Client: A leucine on one helix of my target, a PilZ domain protein from Paenibacillus, has two aromatic rings of a 73-residue minibinder resting against it.

The target is: MNIGEGDDADFAYLRHLQTEREKNQHRHFFRVALEIELKLQPKPADRAAGKDEPLVLTTLDISGGGLSFLCPDPLEPSKEVQGSVYLRTNIHQKHIPFTGKIISCTRHTDQKYRIALKFVEIKDTFRSDIIRFCLYKQTEMRNKFKNYPI

The starting binder is: SDEELEEFIEFAYDYARAFLSEEVARAVRRRLRKRRSKLKWEDRFAFKQRVFEPQTEEIALRNLASLLRAIEQ

Predicted starting complex, target first:
Amino acid sequence: MNIGEGDDADFAYLRHLQTEREKNQHRHFFRVALEIELKLQPKPADRAAGKDEPLVLTTLDISGGGLSFLCPDPLEPSKEVQGSVYLRTNIHQKHIPFTGKIISCTRHTDQKYRIALKFVEIKDTFRSDIIRFCLYKQTEMRNKFKNYPI
Amino acid sequence: SDEELEEFIEFAYDYARAFLSEEVARAVRRRLRKRRSKLKWEDRFAFKQRVFEPQTEEIALRNLASLLRAIEQ
């Protein structure tokens, strides 16, 4: 099937694998345990009633496909939310807007719920930004877990 | 060191999984592990530099293919 020279042979092989998988598979995004700023907008009805302050939260983890967080209030699974995350690196600071769908909401403590959402609307470039951010942070987290003096 | 090489291989695996697929990621990881001794510092550095640019599936496929080509020599 591959007829390419050395350079093109590897590309053609990897593209073949990718094409066969995309036929029947959804993308899978690795998750990184990161605490980053998350803002969720109130529902349109709440905004119309004068409750337009965003809910300011911190993620538990994030991936190119979604995130999880602790919240004092429950959010109903299957409901969509508008939100943003704030990515900060030494050279870039960027707010990433998204539409998410709540996929789980479970009691974490007496006062907090663990909530997970998936991105259902996010620009591809912003998804790429999140993925690259996760790749960078994994390297930083590994350095933090090196054996430091006890 | 072996720790640095394994860390890089897992970086490439996570990159391929995030931008492409699990099947591509496993194939890349297998090939990198098979030819660990061919993973030169210069090639690892160049790959990481390319990952910092905006990504598409086409770009990701080319970046990984270039990495695999480098270890075949």

What surrounds that leucine?

Consultant: That is target L135, covered by binder F11 and Y15. Binder helices 1 and 3 meet this region, while helices 2 and 4 lie along the target's stretch from D10 to R21. All structures and outcomes here are computed, with no experiment behind them.

Client: Taking the start as the running best, how would the binder mutations S21->Y and L61->D change the interaction?

Consultant: They would greatly weaken it, by prediction, so the start stays. Loop residue S21 hydrogen-bonds to target Q18, and L61 in helix 4 nestles against target F11, L14 and R15. The variant cannot be placed reliably. A charge in that greasy patch is a plausible cause, though the bulky tyrosine may contribute.

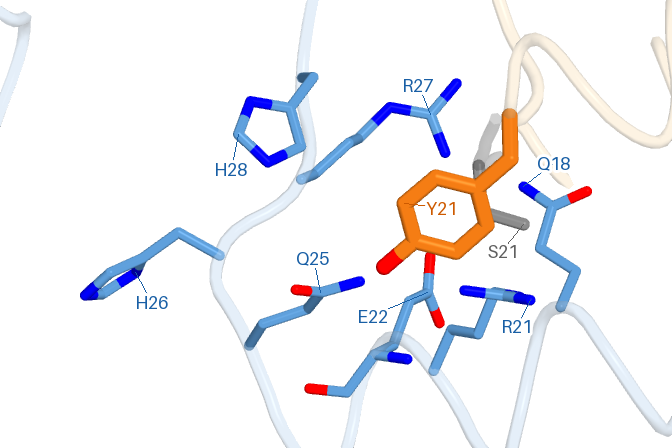
S21->Y is shown with the old side chain gray, the new one orange, and target residues including Q18, R21 and E22 blue. Dashes in these pictures mark polar contacts in a single prediction; some don't hold up in repeat predictions, and the text doesn't count them.

Client: Would K48->V with S66->N disrupt binding?

Consultant: No, predicted binding is enhanced, and this becomes the running best. Neither original residue holds a steady contact. V48 in helix 3 now grazes target Y148 and I150, and binder F52 gains target L135, although binder A18 loses target I131. N66 in helix 4 stays unengaged, so valine seems the likelier contributor, but neither is tested alone.

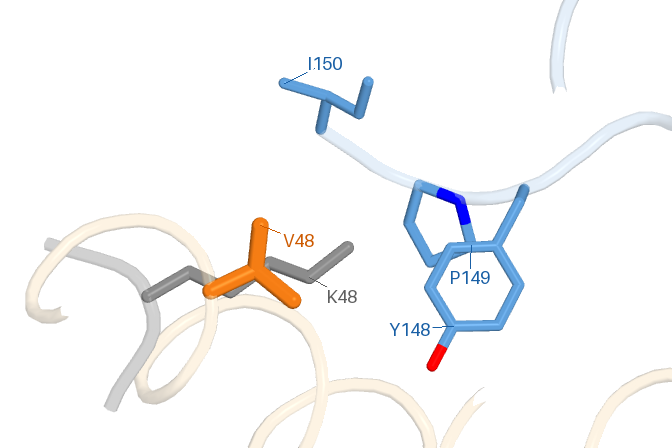
K48->V appears beside target Y148, P149 and I150.

Client: What happens when the binder carries F8->M and E53->Q?

Consultant: Binding probably stays level, so neither is kept. In helix 1, methionine retains the ring's contact with target Y148 and adds F145. Loop position 53 only brushes target R132, charged or neutral.

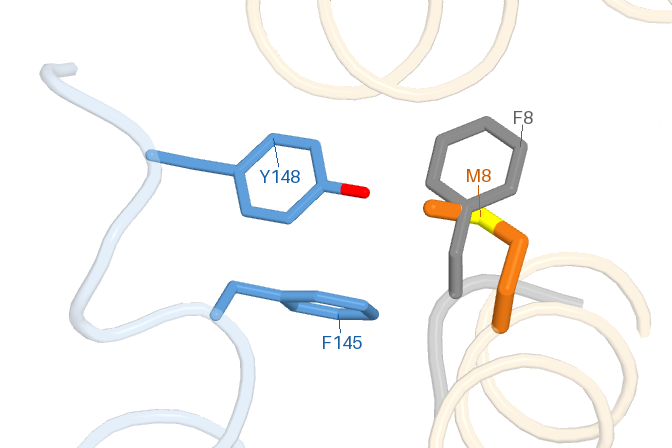
F8->M is drawn with target F145 and Y148.

Client: How would Q73->H change the interaction?

Consultant: It likely wouldn't change it, and the running best stands. Neither side chain at the binder's last position steadily reaches the target.

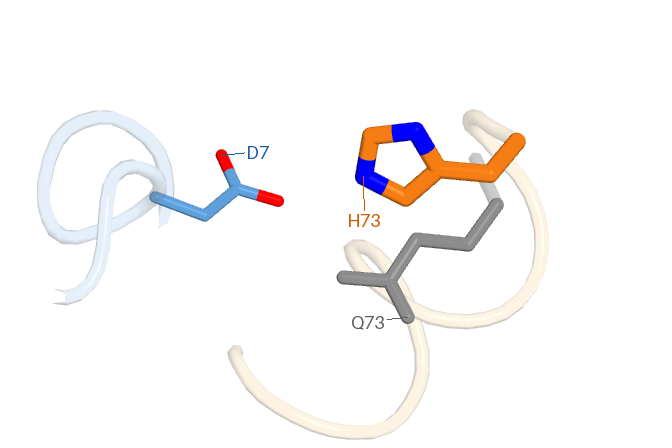
Q73->H is shown with target D7.

Client: Would F52->I disrupt binding?

Consultant: Yes, modelled binding is weaker, so F52 stays. From helix 3, it lies against target L135 and Y136, and its backbone hydrogen-bonds to R132. With isoleucine, no dependable binding arrangement emerges. A branched side chain presumably cannot replace the broad, flat ring.

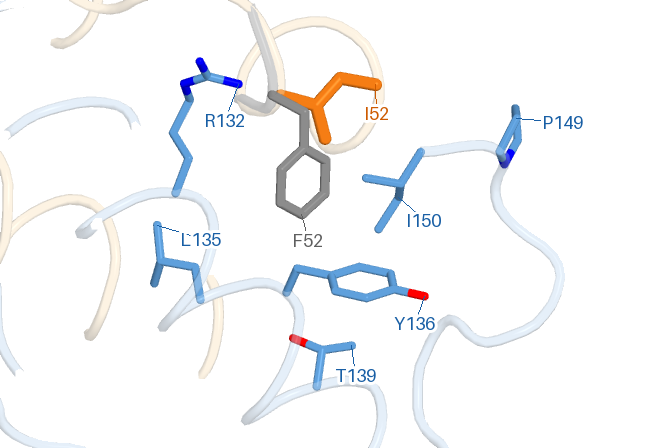
F52->I appears among target R132, L135 and Y136.

Client: What happens with A18->E and F52->I together?

Consultant: Binding probably deteriorates sharply, and both are dropped. A18 in helix 1 touches target F30 and makes a backbone hydrogen bond to R27. The variant's placement is uncertain, but it fares worse than F52->I alone, suggesting that a longer, charged side chain suits this nonpolar spot poorly.

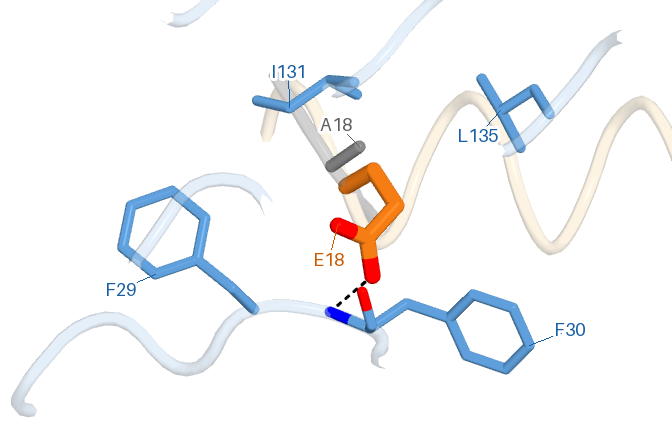
A18->E is drawn with target F29, F30, I131 and L135.

Client: How would R62->E and R69->D change the interaction?

Consultant: They are expected to weaken it greatly, so both helix 4 arginines stay. R62 leans on target F11, and R69 hydrogen-bonds to the backbone of target D7. The variant finds no convincing fit, perhaps because the new acids are repelled by target D7, D8 and D10.

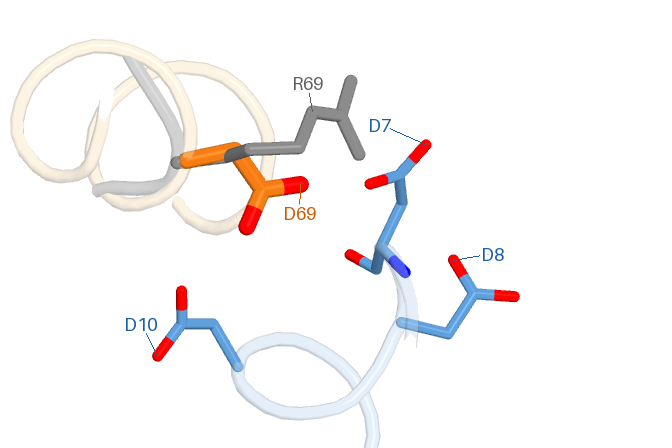
R69->D is laid onto the earlier design's pose, with target D7, D8 and D10.

Client: Would the binder's F11->N disrupt binding?

Consultant: Yes, severely in the prediction, and it is rejected. This helix 1 ring covers target L135, and with asparagine the complex is no longer modelled reliably. A small polar amide probably cannot supply that hydrophobic cover.

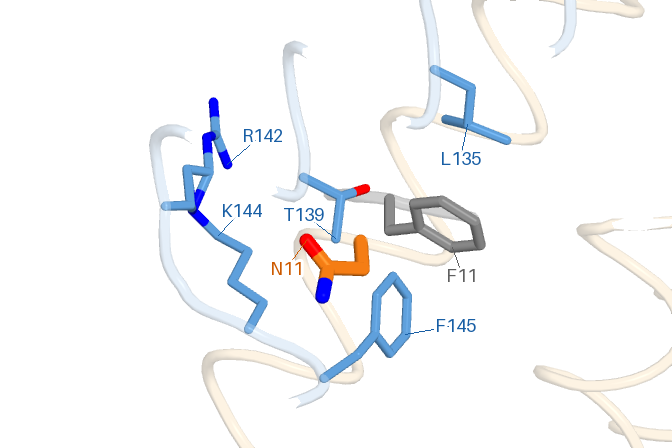
F11->N appears with target L135, T139 and R142.

Client: What happens when the binder carries D14->N and R17->E?

Consultant: Binding probably improves, and both helix 1 mutations join the running best. N14 keeps the contact with target F30 and adds a hydrogen bond to Q138, plausibly because an amide can donate one where aspartate cannot. E17 settles against target H28, which arginine only skims. Binder A18 also regains target I131. The gain belongs to the pair.

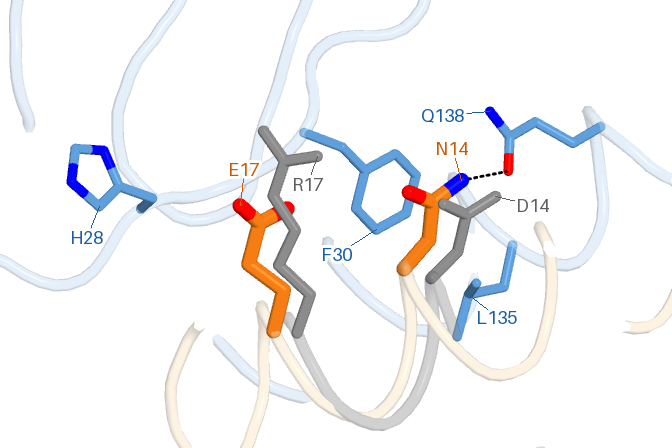
D14->N and R17->E are shown with target H28, F30, L135 and Q138.

Client: How would Y15->W and A65->G change the interaction?

Consultant: They would weaken it greatly in the model, so neither is kept. Y15 in helix 1 meets target L135, and A65 in helix 4 meets target D10 and F11. No trustworthy arrangement remains. Tryptophan may crowd its site, or glycine may loosen its helix.

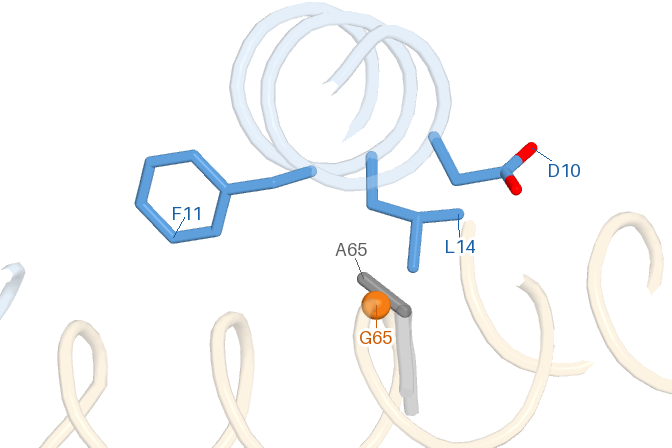
A65->G is drawn with target D10, F11 and L14.

Client: Would R44->V with V51->Q disrupt binding?

Consultant: Yes, predicted binding falls steeply, and both helix 3 mutations are discarded. V44 gains target F145 where arginine has no steady partner, position 51 still just grazes target R132 and L135, and binder Q49 loses target Y148. These small shifts don't explain so large a drop.

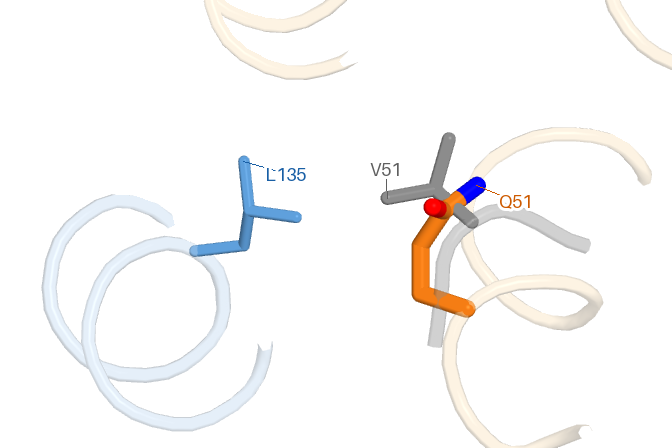
V51->Q appears beside target L135.

Client: What happens with E72->A?

Consultant: Binding probably stays level, and E72 remains. Alanine removes a helix 4 negative charge near target D10, but that repulsion apparently costs little.

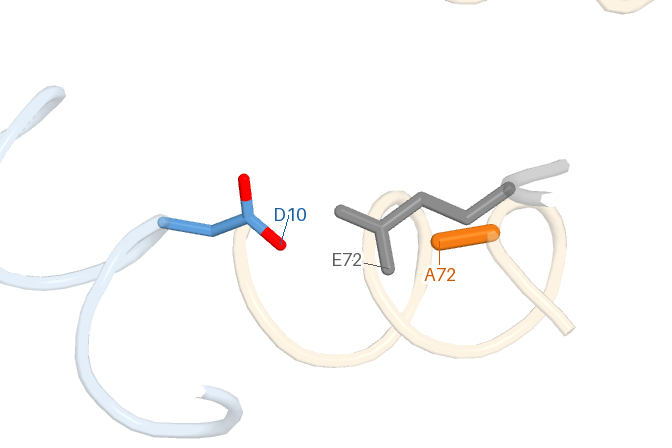
E72->A is shown with target D10.

Client: How would A18->L and L64->I change the interaction?

Consultant: They are predicted to weaken it greatly, so the running best holds. A18 tucks against target F30 and I131, whereas L64 in helix 4 hardly reaches target L14. The variant has no reliable placement. Like the earlier glutamate, leucine may be too big for position 18, though neither is tried alone.

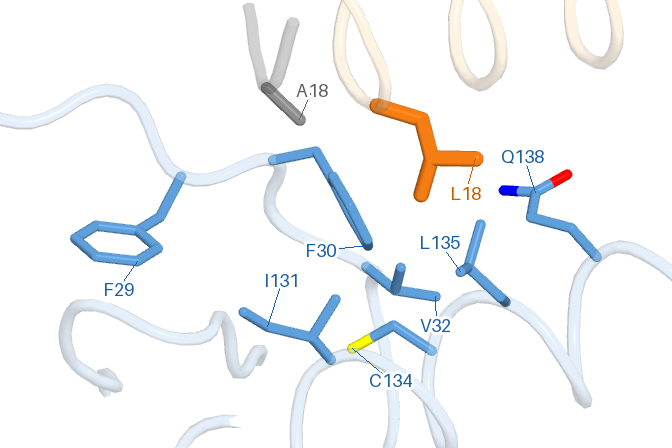
A18->L appears among target F30, I131, C134 and L135.

Client: Would F52->P disrupt binding?

Consultant: Yes, computed binding weakens, and F52 stays again. Proline keeps the backbone hydrogen bond to target R132 and touches I150, but gives up the ring's packing against R132, L135, Y136 and Y148. Both replacements thus suggest that the aromatic surface matters.

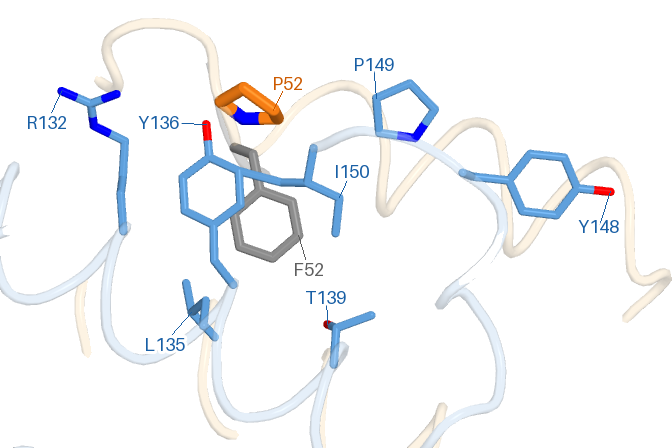
F52->P is drawn with target R132, L135, Y136 and I150.

Client: What happens when the binder carries E7->W?

Consultant: Binding probably improves greatly, making this the running best. In helix 1, glutamate forms a salt bridge with target R142. Tryptophan gives that up and spreads across target T139, R142 and Y148. Binder E4 also gains a hydrogen bond to target Y148, and binder W41 meets target N147 and Y148. The large ring plausibly helps gather the target's tail against the binder.

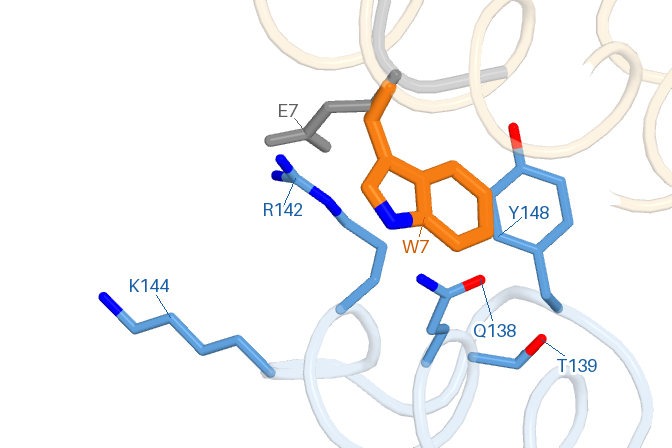
E7->W is shown with target T139, R142 and Y148.

Client: How would R44->K and Q55->L change the interaction?

Consultant: They would weaken it greatly, by prediction, and are left out. R44 now lies against target Y148 and hydrogen-bonds to it, while lysine does neither, and binder E4 and W7 lose their links to that tyrosine too. Loop position 55 is marginal either way, skimming target R132. Losing arginine's flat guanidinium group is the likelier cause.

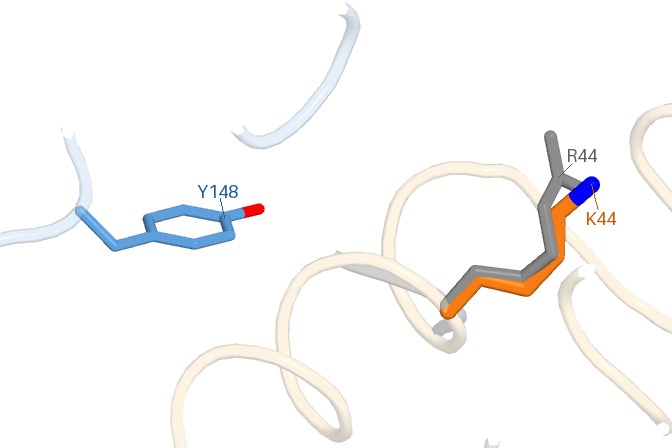
R44->K appears beside target Y148.

Client: Would W7->F with E57->F disrupt binding?

Consultant: Yes, modelled binding is weaker, so neither is adopted. F7 keeps target T139 and R142 and finds other neighbours, but misses Y148. In helix 4, F57 still touches target Q18, but loses glutamate's hydrogen bond to it and the salt bridge to target R21. Either loss could be responsible.

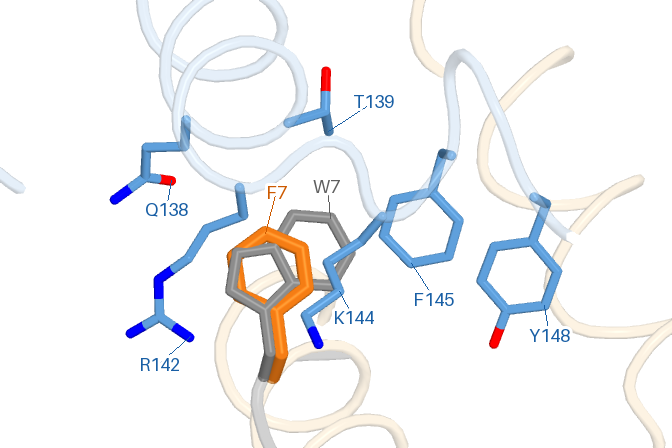
W7->F is drawn with target T139, R142, F145 and Y148.

Client: What happens with N14->L?

Consultant: Binding probably deteriorates, so N14 stays. Leucine still meets target F30 but cannot hydrogen-bond to Q138, and binder E17 loses its bond to the target's F30 backbone. This single mutation suggests that the amide offers more than bulk.

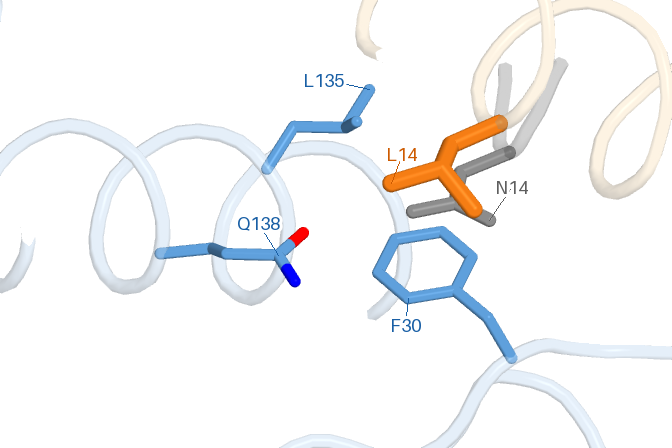
N14->L is shown with target F30, L135 and Q138.

Client: Which design is best overall?

Consultant: The one carrying K48->V, S66->N, D14->N, R17->E and E7->W. It is predicted to bind far better than the start, with a confidently modelled interface.

Its sequence is: SDEELEWFIEFAYNYAEAFLSEEVARAVRRRLRKRRSKLKWEDRFAFVQRVFEPQTEEIALRNLANLLRAIEQ

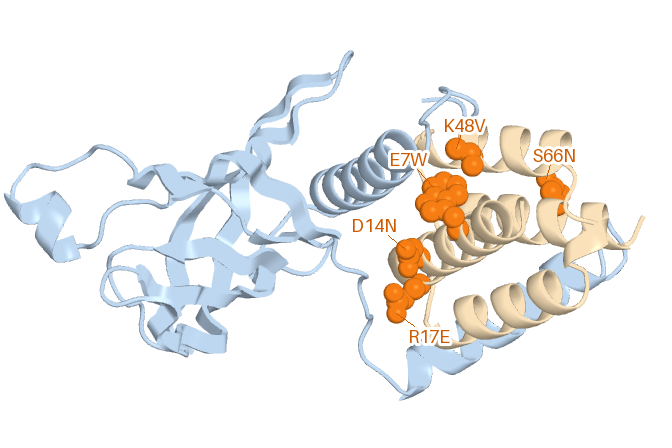
The whole final complex shows the target in pale blue and the binder in pale orange, with side chains that differ from the start as orange spheres.

Client: So what does this target want from a binder?

Consultant: The predictions favor aromatic cover around target L135, from binder F11, Y15 and F52, with a small A18 against target F30 and I131. At target Y148, they favor tryptophan at binder position 7, supported by E4, W41, R44 and V48. Polar residues suit sites with a partner: binder N14 with target Q138, E17 with the target's F30 backbone, and E57 with target Q18 and R21. Along target F11, they favor nonpolar L61 and A65 on the binder.

They disfavor losing the rings at binder positions 11 and 52 or the amide at 14. With less certainty, because the mutations come in pairs, they also disfavor enlarging position 18, replacing R44, and putting acids at 61, 62 or 69.